# Mutations in a minibinder against a Corynebacterium peptidase

The target was a Corynebacterium peptidase, or possibly one domain of it: MADKVLIITGDGGETLEVLYPYERMREAGYEPVVAALHTDRKIQLVVHDFSDDFDTYTEKLGHTWPADIAIKDVNVGDYAGLIIPGGRAPEYLRLDKDVLRVVREFNEAGKPIAATCHGPMILAQAGILEGRSCAGFGMISPDVTGAGATYEDGDSVVSDNLVTARAWNDNGPWMGAFLKLLG

The starting binder was: QRFTEREERFLERAFRRAMRVAGSEEELRRAAARILRGYGRDDPEFQEFFRQLFERFLAEFRRRLAQ

Here is the predicted structure of the unmutated complex.
């Protein structure tokens, strides 16, 4: 029986940050389950690139991808761990009461949580970062510190059950550390 | 049924965090109830495993309160 891992994303999720964990979990013998606000249509993912001569990330349309379950219907007991990719999706997902409930429940249960890029904005809003080390996309470091965390510029920052990273270029170390927490 | 070493590690993290924030035995027991719900397991073997593990942490908590 394959253990399930939940991926919370939606329209504007970063393509590499959703799909690399998705396939890496399958390779490791887990069943990834994509949760989004809506399941009646495919998610529109995006591609973010970074350049030294541009003040922020650029954005193009990426793959479309099915959502397997609505976030409101998630039972945390069904999953071994939680993955929160970045992109633009965290900007609105952090406002959703069911997203915040699910994050809080995973954390309280001691289950591994992985977040990258803008994903830590959701952790900040959920109120689970006090006294913890946390990475993320560099431009959201004020959101991380404002939530009581120490921002760390790293590719796989581990704090108890939480592992965080900066963006898709950290995907390898990020998922490697998450897999270690899963055991 | 046997419980995975993984589930035991997750629960130990959850109980240690609950012990750090709880101010009373009643608060710790309420936290344990929430932790149990996060696993969605009502099978008797898991319930007994959970109870035995929690009792170990509860005993430690009581010793710290007595100091």
């Amino acid at each position: 029986m394959a253990d399930k891992v939940l991926i919370i994303t939606g329209d504007g999720g970063e393509t590499l940050e959703v799909l690399y964990p998705y396939e890496r979990m399958r390779e490791a013998g887990y069943e990834p389950v994509v949760a989004a606000l809506h399941t009646d249509r495919k998610i529109q993912l995006v591609v973010h690139d970074f350049s030294d001569d541009f003040d922020t990330y650029t954005e193009k349309l990426g793959h479309t991808w099915p959502a397997d379950i609505a976030i409101k219907d998630v039972n945390v007991g069904d999953y071994a761990g939680l993955i929160i990719p970045g992109g633009r999706a965290p900007e609105y997902l952090r406002l959703d009461k069911d997203v915040l409930r699910v994050v809080r429940e995973f954390n309280e249960a001691g289950k591994p949580i992985a977040a990258t890029c803008h994903g830590p904005m959701i952790l900040a809003q959920a109120g689970i970062l006090e006294g913890r080390s946390c990475a993320g996309f560099g431009m959201i470091s004020p959101d991380v510190t404002g939530a009581g965390a120490t921002y760390e510029d790293g590719d796989s920052v581990v704090s108890d059950n939480l592992v965080t990273a900066r963006a898709w270029n950290d995907n390898g170390p990020w998922m490697g550390a998450f897999l270690k927490l899963l055991g | 049924q046997r419980f995975t070493e993984r589930e035991e590690r997750f629960l130990e993290r959850a109980f240690r965090r609950a012990m750090r924030v709880a101010g009373s035995e009643e608060e710790l027991r309420r936290a344990a109830a929430r932790i149990l719900r996060g696993y969605g397991r009502d099978d008797p073997e898991f319930q007994e495993f959970f109870r035995q593990l929690f009792e170990r942490f509860l005993a430690e908590f009581r010793r710290r309160l007595a100091q």

All structures were predicted, and whether a mutation strengthened, weakened or preserved binding was judged by computation rather than measured.

Candidate 1. The predicted interaction between the target and the p.Tyr39Trp variant suffered badly. In the binder's second helix, Tyr39 had hydrogen-bonded to the backbone of target Ala109 and rested against Ala109 and Lys111. With tryptophan, no reliable complex emerged, so contacts could not explain the loss. The starting sequence remained the working design.

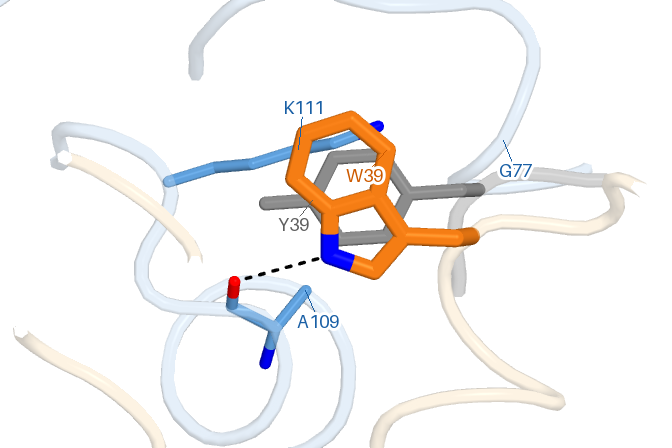
The p.Tyr39Trp site near target Gly77, Ala109 and Lys111, with the old side chain gray, the new one orange and the target blue. The close-ups each come from a single predicted structure, whose polar contacts are dashed; the discussion ignores those that don't recur across predictions.

Candidate 2. Within the binder, p.Glu7Asp + p.Phe10Ser + p.Gly38Ala + p.Phe61Leu increased predicted affinity for the target. In the first helix, Phe10 had lain across target Gly110, Lys111, Pro112 and Leu182, whereas serine touched only Lys111. Ala38 exchanged glycine's backbone hydrogen bonds to target Gly77 and Lys111 for packing against Glu105, Glu108 and Ala109. Positions 7 and 61 made no lasting contact before or after. Binder Arg6 and Arg9 gained hydrogen bonds to the target's Leu182 backbone, and Arg6 also settled against Tyr30. Removing the bulky ring may have let the helix sit differently, but no single mutation could be credited. All four entered the working design.

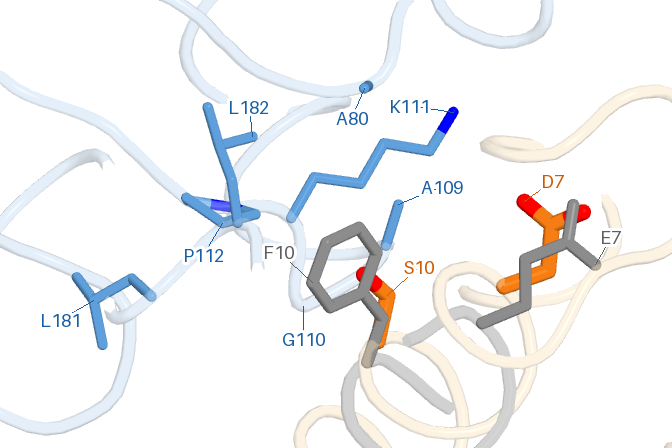
The p.Phe10Ser and p.Glu7Asp sites, with target residues including Gly110, Lys111, Pro112 and Leu182.

Candidate 3. With p.Leu11Phe, the binder likely ranked far below the working design. Leucine and phenylalanine alike only grazed target Ala109. Elsewhere, binder Arg6 gained contact with target Ala80, but Arg20 lost its salt bridge to Asp160 and Tyr39 its hydrogen bond to Ala109. The larger ring may have disturbed how the binder's helices fitted together, and it was dropped.

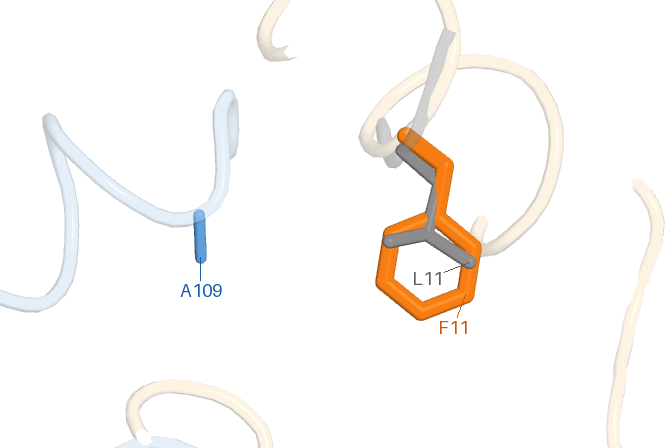
The p.Leu11Phe site beside target Ala109.

Candidate 4. The predicted outcome of p.Ser10Gln + p.Arg13Asn + p.Arg17His + p.Tyr39Gly for target engagement was a large loss. Gln10 added contact with target Gly110, but Asn13, while keeping arginine's packing, lost its hydrogen bond to the Gly110 backbone. His17 hydrogen-bonded to target Asn107 but gave up the salt bridge to Asp160 and the bond to Asn161. Gly39 had no side chain to replace the tyrosine's contacts, and binder Arg6 and Arg9 lost hydrogen bonds too. With so much removed at once, the blame could not be divided, and the set was discarded.

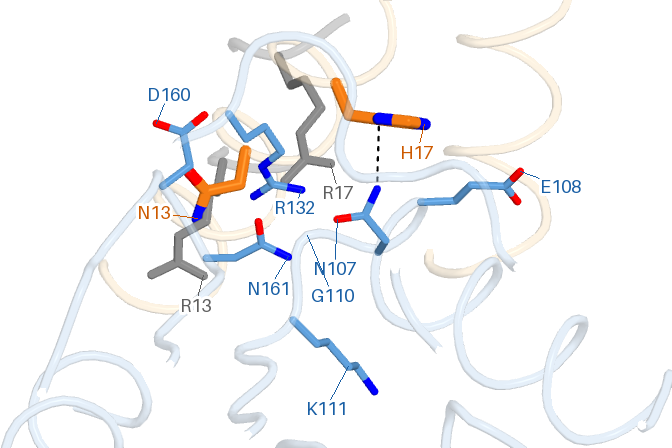
The p.Arg13Asn and p.Arg17His sites, with target residues including Asn107, Gly110, Asp160 and Asn161.

Candidate 5. As a result of p.Arg6Tyr + p.Arg9Leu + p.Arg17Gln + p.Tyr39Leu, much predicted affinity was lost. The variant could not be placed confidently and was not kept. Binder Arg6 and Arg17 had formed salt bridges with target Asp3 and Asp160, which neutral replacements could not make. Leucine side chains also could not supply the hydrogen bonds from positions 9 and 39 to the target backbone. Any of these changes might have mattered.

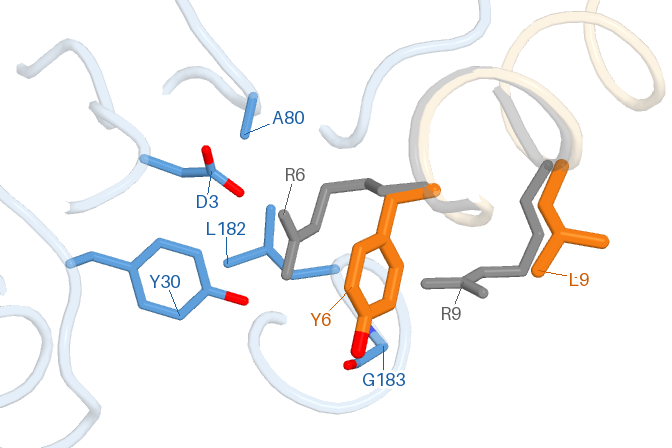
The p.Arg6Tyr and p.Arg9Leu sites, overlaid on the earlier pose, near target Asp3, Tyr30 and Leu182.

Candidate 6. Predicted binding with p.Arg6Asn + p.Ala14Leu + p.Arg17Val + p.Arg20Met worsened sharply. No dependable pose was found, and the working design stood. The mutations removed the binder's charged partner for target Asp3 and both of its partners for Asp160. Leucine also added bulk where Ala14 had fitted against target Ala109, so lost charge pairing and crowding were both plausible causes.

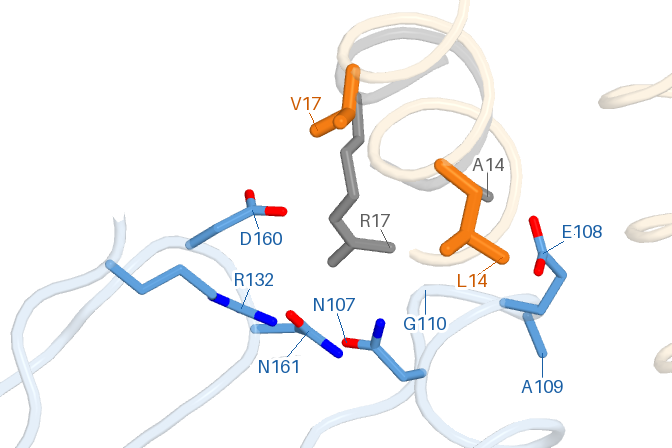
The p.Arg17Val and p.Ala14Leu sites, overlaid on the earlier pose, near target Asn107, Ala109, Asp160 and Asn161.

Candidate 7. The interaction between the target and the p.Tyr39Trp variant, now built on candidate 2, was predicted to benefit. Like tyrosine, tryptophan hydrogen-bonded to the backbone of target Ala109 and lay against Ala109 and Lys111. Its broader ring may have covered that surface better while still offering a hydrogen-bond donor. The same mutation had fared very poorly in candidate 1, so its value evidently depended on the surrounding sequence, perhaps on neighbouring Ala38 or on Ser10. Trp39 joined the working design.

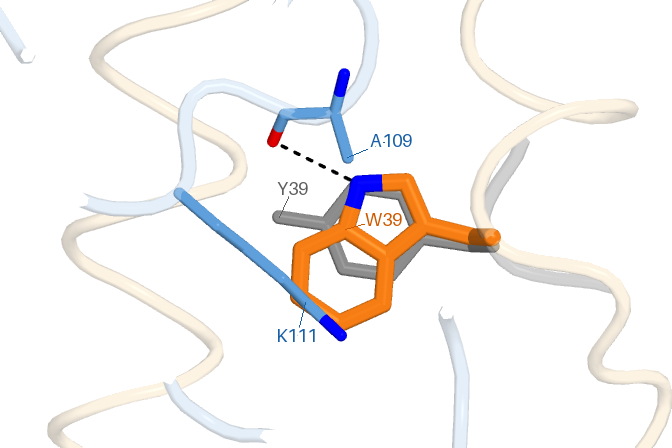
The p.Tyr39Trp site with target Ala109 and Lys111.

Candidate 8. The p.Arg9Met change did not appreciably alter the binder's predicted affinity. Arginine's hydrogen bond to the target's Leu182 backbone gave way to methionine packing against the terminal Gly183, while binder Arg13 gained a bond to the backbone of target Leu181. These exchanges apparently balanced out, and the working design kept Arg9.

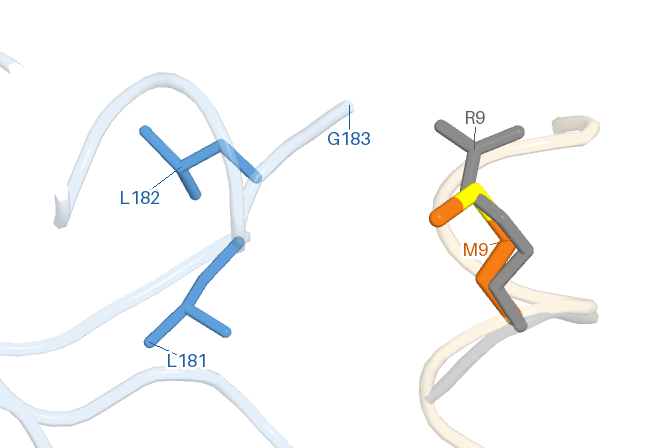
The p.Arg9Met site with target Leu181, Leu182 and Gly183.

Candidate 9. With p.Arg6Lys + p.Arg9Tyr + p.Ser10Ile + p.Arg13Gln, the binder was expected to rank well below the working design. It had no trustworthy pose and was set aside. Lysine preserved the charge at position 6 but lacked the branched guanidinium tip of arginine, which had engaged target Asp3, Tyr30 and Leu182. The arginines bonding to the target's Leu182 and Gly110 backbones were replaced too, and isoleucine added bulk beside Lys111. The separate effects remained unknown.

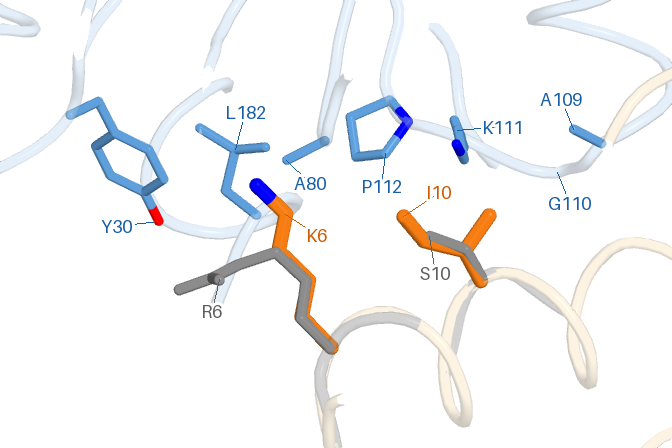
The p.Arg6Lys and p.Ser10Ile sites, overlaid on the earlier pose, near target Tyr30, Lys111 and Leu182.

Candidate 10. The computed outcome of p.Gln1Tyr + p.Arg13His + p.Ala14Glu + p.Ile35Arg was a severe loss of engagement. No convincing complex formed, and nothing was carried forward. Binder Gln1 and Arg13 had hydrogen-bonded to the backbones of target Gly77 and Gly110, while Ile35 had only brushed Glu108. Glutamate at position 14 brought a larger, charged group to the contact with target Ala109, which may have been hard to accommodate.

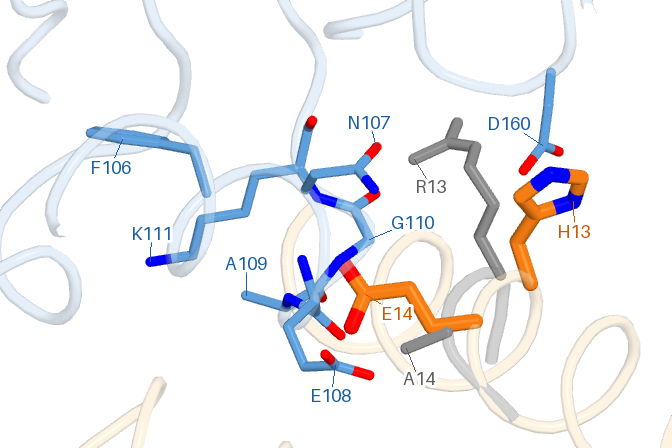
The p.Arg13His and p.Ala14Glu sites, overlaid on the earlier pose, near target Glu108, Ala109, Gly110 and Asp160.

Candidate 11. With p.Gln1Tyr + p.Arg9Tyr + p.Arg20Lys + p.Ile35Ala, predicted affinity fell steeply. The variant's placement was again uncertain, and the working design stayed. Positions 1 and 9 had bonded to target Gly77 and Leu182, and lysine could in principle have kept Arg20's pairing with Asp160. Ile35 scarcely met the target but might have supported the binder's own fold. The old contacts did not single out a cause.

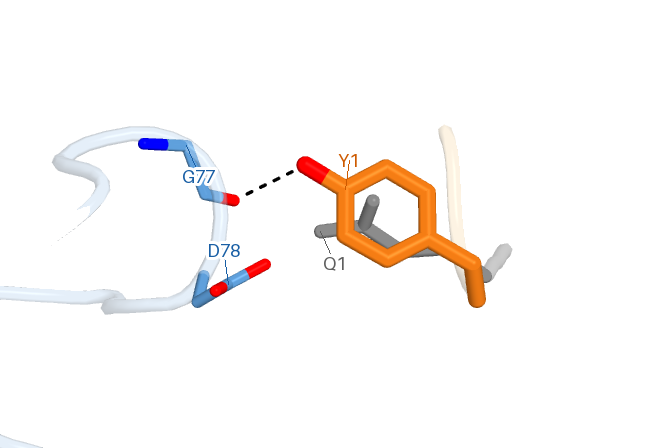
The p.Gln1Tyr site near target Gly77 and Asp78.

Candidate 12. Predicted binding with p.Gln1Pro + p.Thr4Ser + p.Ala14Gly + p.Arg51Gln held roughly steady. Proline lost the hydrogen bond to target Gly77, and positions 4 and 51 still had no persistent contact. Where Ala14 had packed against target Ala109, glycine only skimmed Glu108, Ala109 and Gly110, and binder Ala38 lost touch with Glu108. The Gln1 bond and Ala14 methyl group therefore seemed dispensable in this combination, but the working design was retained.

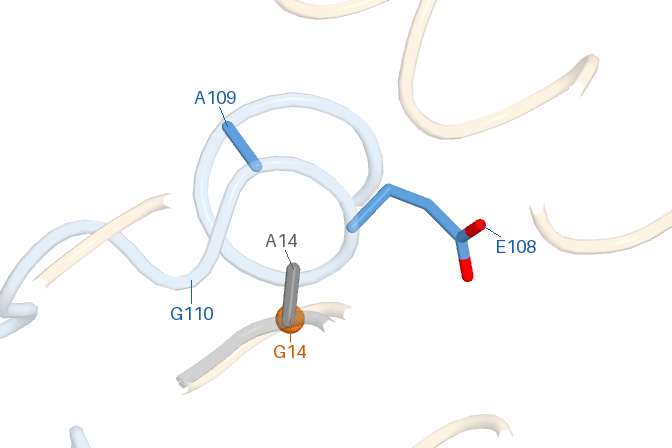
The p.Ala14Gly site with target Glu108, Ala109 and Gly110.

Candidate 13. The modelled interaction between the target and the p.Arg17Asp variant suffered greatly. Despite lying near the target's positive Arg132, binder Arg17 had formed a salt bridge with Asp160 and hydrogen bonds to Asn161 and the Asn107 backbone. Aspartate lost all of these and placed a negative charge near Asp160, probably turning attraction into repulsion. Arg17 was kept.

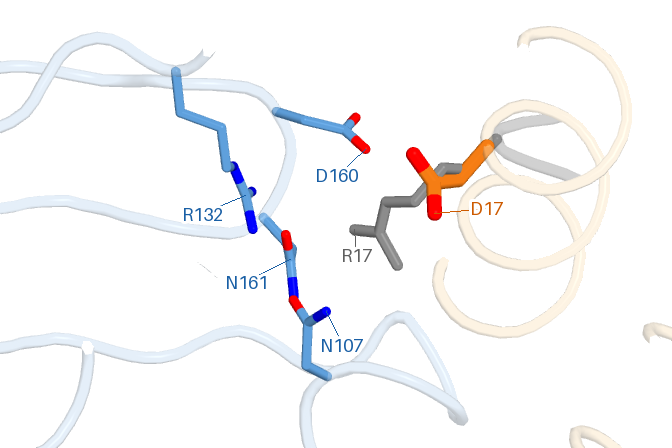
The p.Arg17Asp site with target Asn107, Arg132, Asp160 and Asn161.

Candidate 14. Within the binder, p.Arg13His decreased predicted affinity. Histidine still lay against target Gly110, Asp160 and Asn161 but, like asparagine in candidate 4, missed the Gly110 backbone hydrogen bond. Although binder Arg6 gained contact with target Ala80, Arg17 lost its bonds to Asn107 and Asn161, and Ala38 left Glu105. Arginine's reach at position 13 thus seemed to help seat its neighbours, and it stayed in the working design.

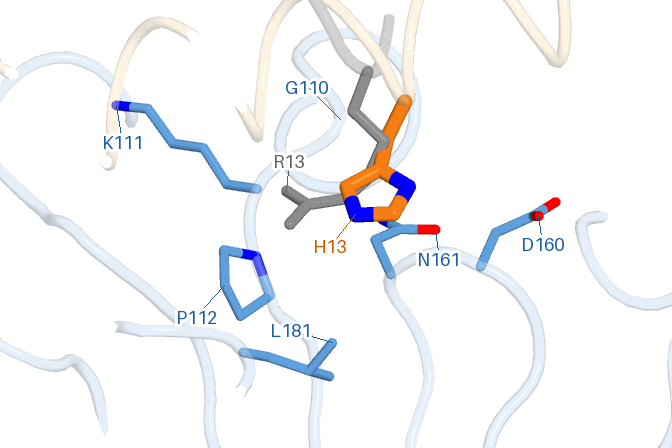
The p.Arg13His site, with target residues including Gly110, Asp160 and Asn161.

Candidate 15. With p.Ser10Gln + p.Ile35Arg + p.Ala38His + p.Trp39Leu, the binder likely ranked far behind the working design. No credible pose was obtained, and the set was not adopted. Histidine may have crowded the place where Ala38 met target Glu105, Glu108 and Ala109, and leucine lacked the ring and donor that Trp39 had presented to Ala109. The changes at positions 10 and 35, beside target Lys111 and Glu108, could also have contributed.

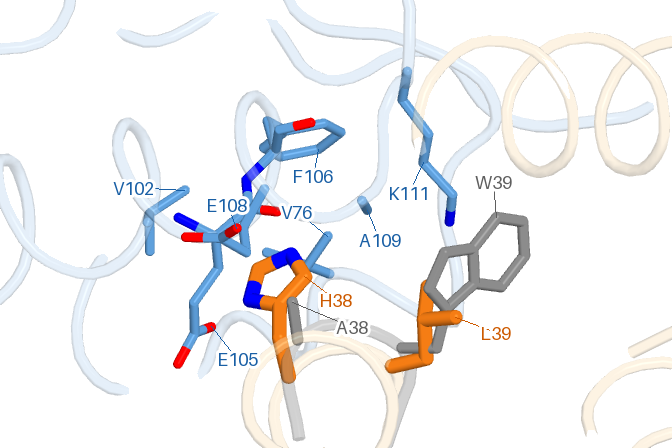
The p.Ala38His and p.Trp39Leu sites, overlaid on the earlier pose, near target Glu105, Glu108, Ala109 and Lys111.

The best design was candidate 7, carrying p.Glu7Asp + p.Phe10Ser + p.Gly38Ala + p.Tyr39Trp + p.Phe61Leu. It had a confidently modelled interface and was predicted to bind far better than the starting binder.

Its sequence was: QRFTERDERSLERAFRRAMRVAGSEEELRRAAARILRAWGRDDPEFQEFFRQLFERFLAELRRRLAQ

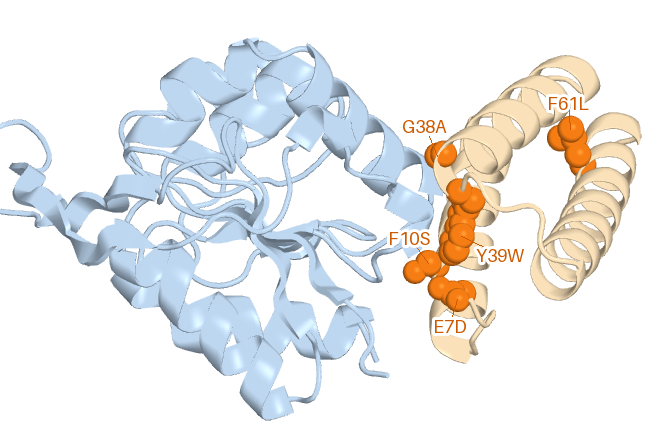
The final complex, with the target pale blue, the binder pale orange and side chains that differ from the start shown as orange spheres.

The predictions favored a row of arginines along the binder's first helix. The evidence was clearest for Arg17, facing target Asp160, Asn161 and Asn107, and for Arg13, reaching the Gly110 backbone. Binder Arg6, Arg20 and Arg34 paired with target Asp3, Asp160 and Glu108 respectively, though none was tested alone. Position 9 accepted methionine as well.

Around target Ala109 and Lys111, the favored arrangement was small side chains at binder positions 10, 14 and 38, with an aromatic hydrogen-bond donor at 39. Tryptophan was preferred there only once the mutations of candidate 2 were present. The predictions argued against a negative charge at 17, histidine at 13 and phenylalanine at 11, and every candidate that replaced several interface arginines together fared much worse.